Engineer: The target is the ATP-dependent Clp protease adapter protein ClpS, from Gammaproteobacteria.

Target sequence: MSKRLTKLLDITLEKEDMEGDIATEVARPKLQVPPMYKVVLLNDDYTPMDFVVDVLKRYFTMDEDRATVIMLEIHTKGRATCGLYSRDVAETKVAQINDYSKESGYPLLCIMEVDRQ

Starting binder: SEPSPEQIEAQSELLIAIMASIYKIAIDIFKDDPEGYDRFYRAIYRAVRRLIRRLEISEENGYIALREISEEYGVSEENFNKIFEVFKKVLNQ

Folding the sequences together gives this model.
Amino acid sequence: MSKRLTKLLDITLEKEDMEGDIATEVARPKLQVPPMYKVVLLNDDYTPMDFVVDVLKRYFTMDEDRATVIMLEIHTKGRATCGLYSRDVAETKVAQINDYSKESGYPLLCIMEVDRQ
Amino acid sequence: SEPSPEQIEAQSELLIAIMASIYKIAIDIFKDDPEGYDRFYRAIYRAVRRLIRRLEISEENGYIALREISEEYGVSEENFNKIFEVFKKVLNQ
């Protein structure tokens, strides 16, 4: 503390409120990491299941066994988180996957959501 | 009455395990017919899910449902037997 707290001393007595000088940094998060984003695939009734497996292998580097389980999770639970990325990477993946789906003629929708801490 | 969150999760896990074990066999059976594959695999999915949700999943009820769907989709007895064997294996784990 810069200054004092230095002094501590001076005043333990000074520790009357929560705001002790160490807490002066409360207005600034002490450990700030950029938020991460989930990239999520949503279920629909029209996209073939093996196309979803292809997307998972192609864009999330999953092997077929893992991709099959995640595809089934999407179908069973309505959605699944497929990966966790920085904002820019998540945005790129969402765009690439939605473009690939559209080019392939399927309504498969990829979204991103902030990963809340 | 409505299933508990724990029941829903357990049912989902069993459904996924069964369907994942069947996936590669179904792809192989219909390798030249992707639309047939998708309809067949979805039919199995719905039937297995129904059995699980009704607490009727068993080797006997699985046999009946898988055989009916296999016959409907022209799946050979040999290929039906492959599907049923993996179904039994998962169910008994």
């Amino acid at each position: 503390m810069s200054k004092r707290l230095t002094k501590l001393l001076d005043i333990t007595l000074e520790k009357e409120d929560m705001e002790g000088d160490i807490a002066t940094e409360v207005a600034r998060p002490k450990l700030q990491v950029p938020p991460m984003y989930k990239v999520v695939l949503l279920n629909d009734d029209y996209t073939p299941m093996d196309f979803v497996v292809d997307v998972l292998k192609r864009y999330f580097t999953m092997d077929e066994d893992r991709a099959t389980v995640i595809m089934l999770e999407i179908h069973t639970k309505g959605r699944a988180t497929c990966g966790l990325y920085s904002r820019d990477v998540a945005e790129t993946k969402v765009a690439q996957i939605n473009d690939y789906s559209k080019e392939s003629g399927y309504p498969l929708l990829c979204i991103m959501e902030v990963d809340r801490q | 009455s409505e299933p508990s969150p724990e029941q829903i999760e357990a049912q989902s896990e069993l459904l996924i395990a069964i369907m994942a074990s069947i996936y590669k066999i179904a792809i192989d059976i219909f390798k030249d017919d992707p639309e047939g594959y998708d309809r067949f695999y979805r039919a199995i999915y719905r039937a297995v899910r129904r059995l699980i949700r009704r607490l009727e999943i068993s080797e006997e009820n699985g046999y009946i449902a898988l055989r009916e769907i296999s016959e409907e989709y022209g799946v050979s007895e040999e290929n039906f037997n492959k599907i049923f064997e993996v179904f039994k294996k998962v169910l008994n784990q």

All structures and binding effects here are computed estimates, untested by experiment.

The first candidate combines M19F and D38L. What do those residues touch, and how does it fare?

Analyst: Binder Met19 rests against target Leu72, while binder Asp38 contacts target Pro48 and hydrogen-bonds to the Met49 backbone. Predicted affinity falls sharply, and no reliable bound arrangement emerges. Leucine cannot make that hydrogen bond and phenylalanine may crowd the interface, so either could be responsible.

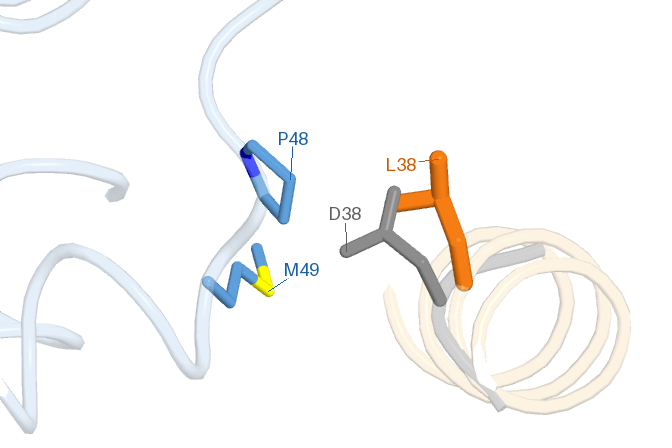
D38L on the earlier pose near target Pro48 and Met49, with the old side chain gray, the new orange and target residues blue. Dashes in these pictures mark polar contacts in a single prediction; some don't hold up in repeat predictions, and the text doesn't count them.

Engineer: What about A20E, in helix 1?

Analyst: Binder Ala20 grazes target Thr68, Val69 and Leu72. The replacement is predicted to diminish binding greatly. There is no dependable complex to inspect, but a long, charged side chain probably fits poorly against this largely nonpolar patch.

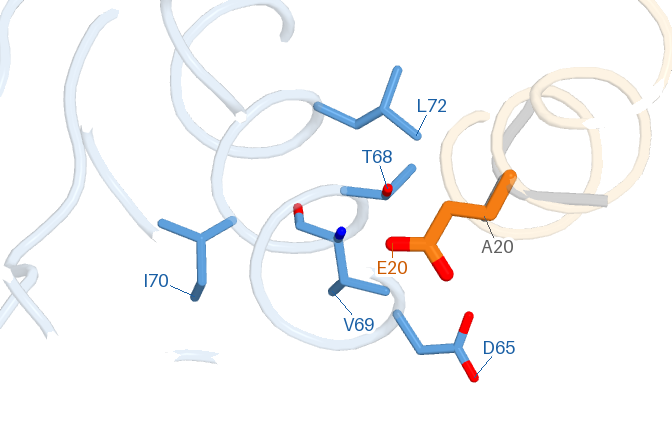
A20E on the earlier pose, near target Thr68, Val69 and Leu72.

Engineer: And A20L together with D38A?

Analyst: These alter the same lightly touching alanine and the aspartate that bonds to target Met49. Predicted affinity drops steeply, leaving the binder's placement uncertain. Position 20 may have little room, but alanine at 38 also removes a hydrogen-bonding group, so the causes are entangled.

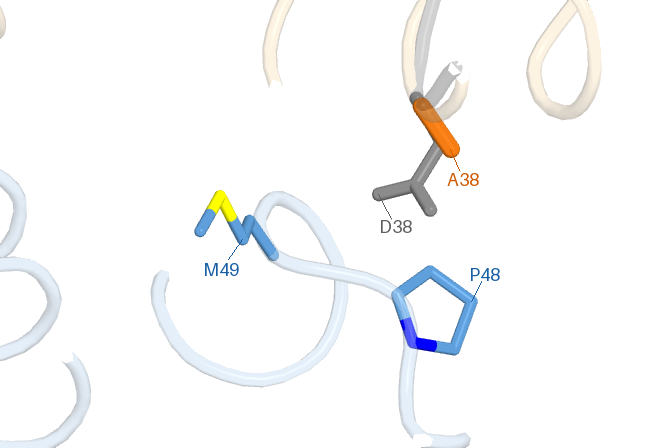
D38A on the earlier pose, beside target Pro48 and Met49.

Engineer: How do L15F and Y41L fare?

Analyst: Binder Leu15 brushes target Thr76, and binder Tyr41, in helix 2, lies against target Met49 and Leu72. A large loss of binding is predicted, without a trustworthy bound structure. Leucine may not cover the surface that the ring did, though added bulk at 15 could also matter.

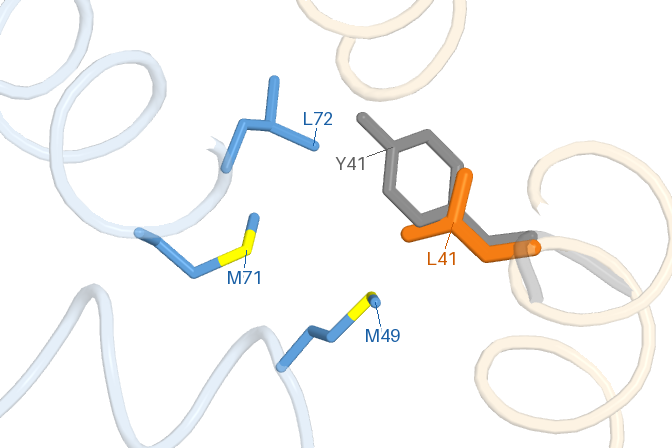
Y41L on the earlier pose, with target Met49, Met71 and Leu72.

Engineer: What does S12D do?

Analyst: Binder Ser12, in helix 1, only just reaches target Thr76 and Lys77. This replacement is predicted to boost binding greatly, and the candidate becomes the working design. Asp12 sits against Thr76, plausibly because it reaches further. Attraction to Lys77 might help, although no salt bridge between them appears.

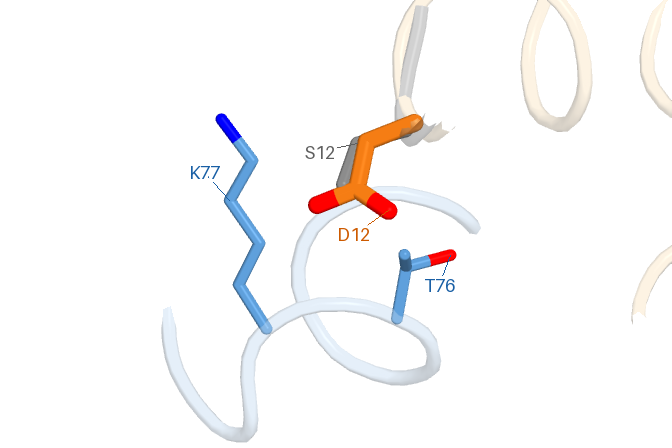
S12D beside target Thr76 and Lys77.

Engineer: With Asp12 in place, what about Y45F?

Analyst: Binder Tyr45, in helix 2, contacts target Leu72 and His75 and hydrogen-bonds to Thr76. Predicted affinity falls, so tyrosine stays. Phenylalanine touches the same residues but lacks the hydroxyl, suggesting that the hydrogen bond contributes.

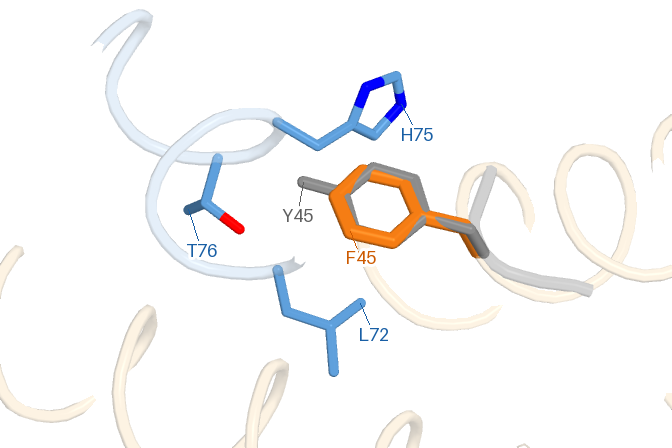
Y45F with target Leu72, His75 and Thr76.

Engineer: What happens with the charge reversal E72K?

Analyst: Binder Glu72, in helix 3, has no lasting contact with the target. Predicted affinity is essentially unchanged, and the replacement is not kept. Lysine makes no steady contact either, which probably explains the indifference.

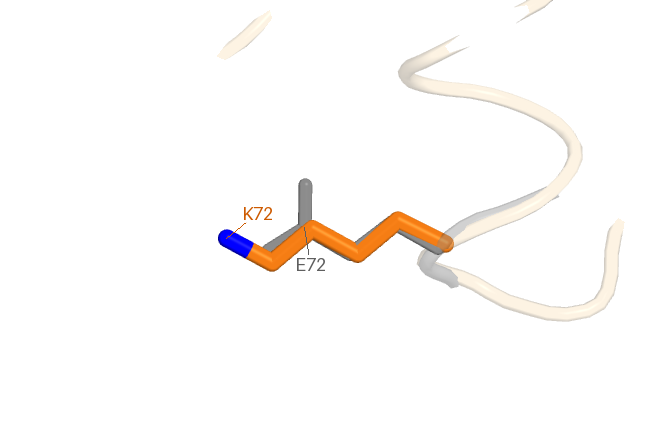
E72K, with no target residue close enough to draw.

Engineer: And E9Q with D12A?

Analyst: Binder Glu9 forms a salt bridge with target Lys77, and binder Asp12 leans on target Thr76. Together they are predicted to diminish binding severely, and no convincing complex results. Glutamine gives up the charge and alanine the reach, so both may loosen this end of helix 1.

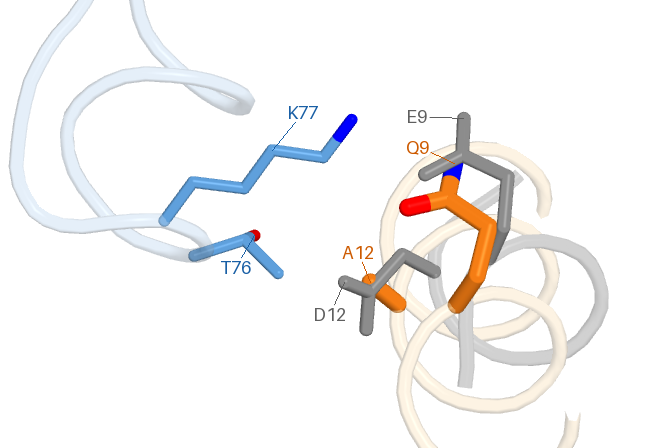
E9Q and D12A near target Thr76 and Lys77.

Engineer: What about V86A, in helix 4?

Analyst: Binder Val86 makes no persistent target contact. Predicted binding stays about level, and the working design keeps valine. Alanine also stays off the target. Binder Tyr45 now presses against target Thr76 as well as bonding to it, apparently to little effect.

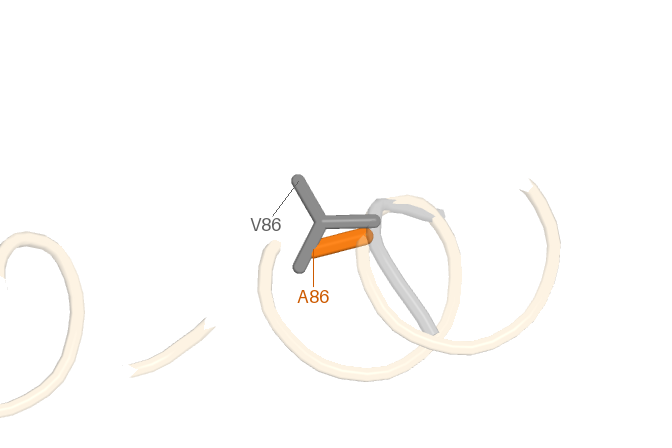
V86A, with no target residue within drawing range.

Engineer: The next candidate pairs E35V with Y37F, both in helix 2.

Analyst: Binder Glu35 has no stable target partner, while binder Tyr37 lies against target Asp50. Predicted affinity rises, and both replacements join the working design. Phe37 still meets Asp50, Val35 has no steady partner, and binder Tyr45 gains packing against target Thr76. That packing also appeared with V86A without benefit, so the contacts do not explain the gain, and neither replacement can be credited alone.

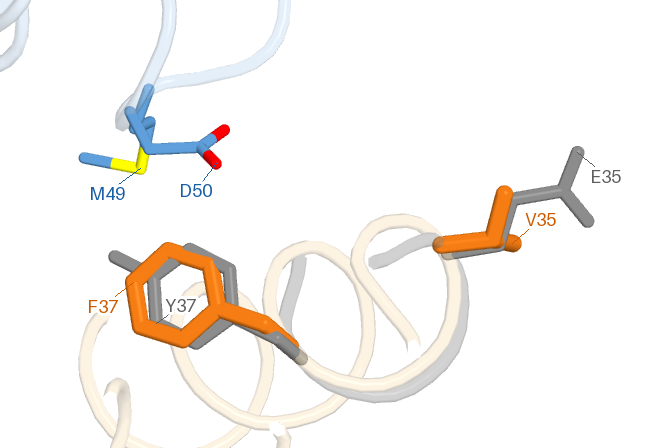
Y37F and E35V, with target Met49 and Asp50.

Engineer: From there, how do Y23F and D38H fare?

Analyst: Binder Tyr23, in helix 1, nestles among target Val53, Glu64, Thr68 and Met71. Binder Asp38 holds target Pro48 and the Met49 backbone, despite the like-charged Asp50 nearby. Predicted affinity falls a long way. Phe23 loses Glu64, His38 merely skims Pro48, and binder Arg42 loses its hydrogen bond to the target Thr47 backbone. A looser grip on this target loop is a likely cause, though the missing hydroxyl may contribute.

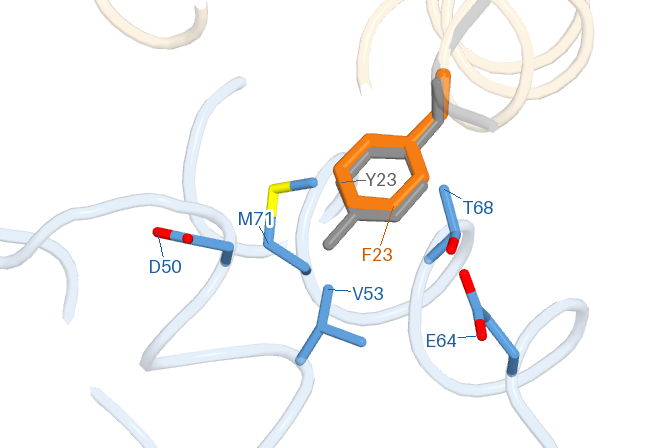
Y23F among target Val53, Glu64, Thr68 and Met71.

Engineer: What about Y23S with F37Y?

Analyst: Binder Tyr23 covers that patch around target Val53 and Met71, and binder Phe37 touches target Asp50. The pair is predicted to diminish binding heavily, with no well-defined docking. Tyrosine at 37 was compatible with earlier modeled complexes, so suspicion falls mainly on losing the ring at 23.

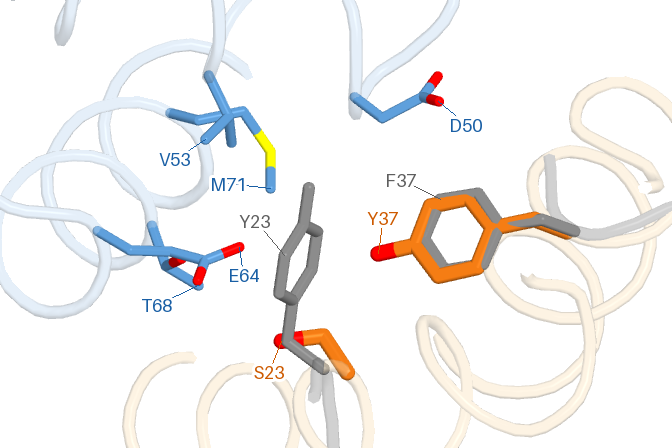
Y23S and F37Y on the earlier pose, near target Asp50, Val53, Glu64 and Met71.

Engineer: And D12N with Y41F?

Analyst: Binder Asp12 meets target Thr76, and binder Tyr41 meets target Met49 and Leu72. Predicted affinity holds roughly steady, so the working design stands. Both new residues keep those contacts, although binder Tyr23 and Lys24 lose packing against target Glu64, as does binder Tyr45 against Thr76. Unless the replacements offset each other, shape may matter more than charge at 12, and the ring more than the hydroxyl at 41.

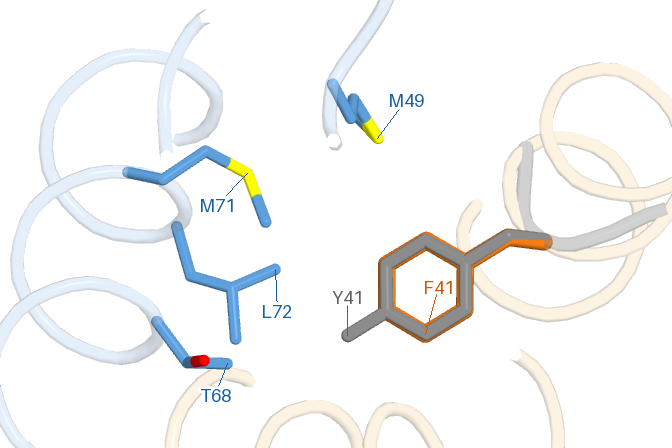
Y41F with target Met49, Thr68, Met71 and Leu72.

Engineer: What do D12K and Y45G do?

Analyst: Binder Asp12 and Tyr45 both contact target Thr76, and the tyrosine also covers target Leu72 and His75. Predicted affinity plunges. Lys12 shifts to target Lys77, Gly45 has no steady contact, and binder Ile16 loses target Val69. Removing the ring, placing flexible glycine in a helix and bringing positive charges together could all contribute.

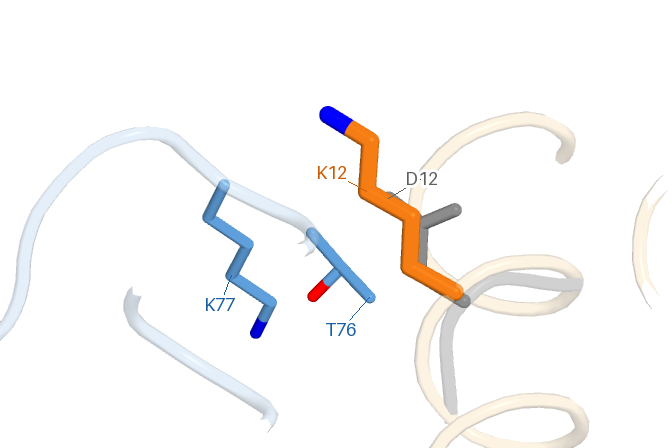
D12K near target Thr76 and Lys77, with the old binder laid onto the new pose.

Engineer: How about I16S?

Analyst: Binder Ile16, in helix 1, sits against target Val69, Leu72 and Glu73. The replacement is predicted to diminish binding. Serine only grazes Val69 and Leu72, and is probably too small and polar to cover them.

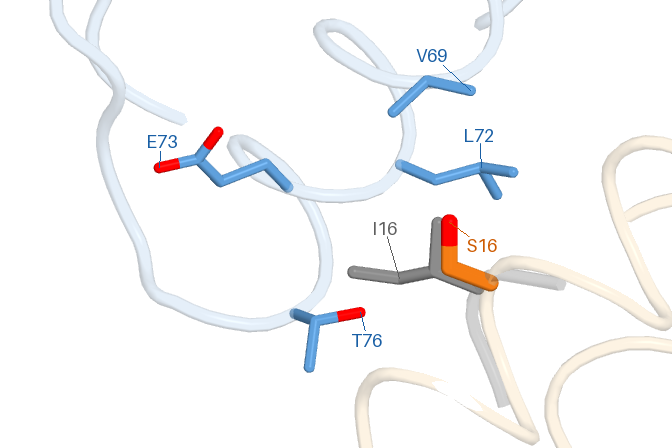
I16S with target Val69, Leu72 and Glu73.

Engineer: And Y23S by itself?

Analyst: Binder Tyr23 spans target Val53, Glu64, Thr68 and Met71. Predicted affinity falls sharply, with no credible bound arrangement. With binder Phe37 retained, this replacement alone suffices for the loss, probably because serine cannot fill the ring's space.

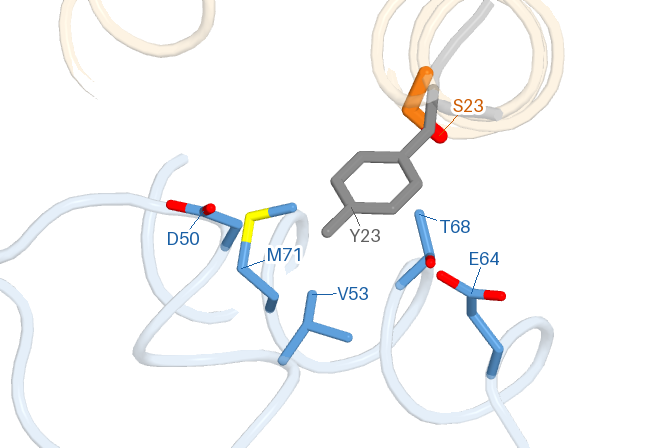
Y23S on the earlier pose, among target Val53, Glu64, Thr68 and Met71.

Engineer: Which design comes out best overall?

Analyst: The working design carrying S12D, E35V and Y37F, which is predicted to bind far better than the start.

Final sequence: SEPSPEQIEAQDELLIAIMASIYKIAIDIFKDDPVGFDRFYRAIYRAVRRLIRRLEISEENGYIALREISEEYGVSEENFNKIFEVFKKVLNQ

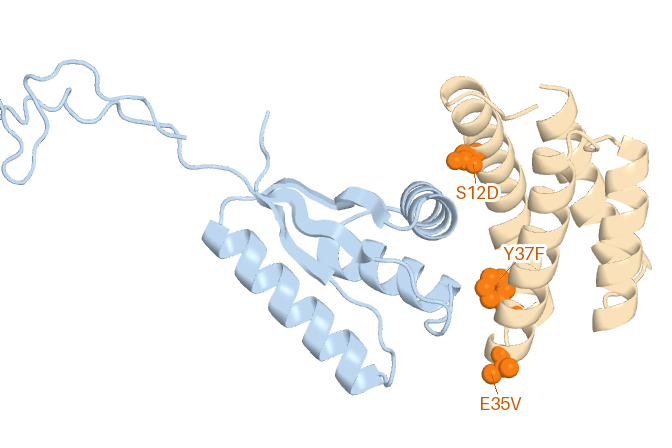
The final complex, with the target pale blue, the binder pale orange and the S12D, E35V and Y37F side chains as orange spheres.

Engineer: What does this target want from a binder?

Analyst: On binder helix 1, the predictions favor aspartate, or perhaps asparagine, at 12 against target Thr76, a substantial hydrophobic residue at 16, small alanine at 20 and tyrosine at 23. The favored design also retains Met19 against target Leu72, and salt bridges from binder Glu9 and Lys24 to target Lys77 and Asp65.

On helix 2, they favor an aromatic ring at 41, tyrosine at 45 for its hydrogen bond, and Phe37 together with Val35. Binder Asp38 and Arg42 supply hydrogen bonds to the target loop's backbone at Met49 and Thr47.

The predictions argue against serine at 16 or 23, glutamate at 20 and losing the hydroxyl at 45. Paired replacements also suggest avoiding bulk at 20, replacing Asp38, or removing the rings at 41 and 45.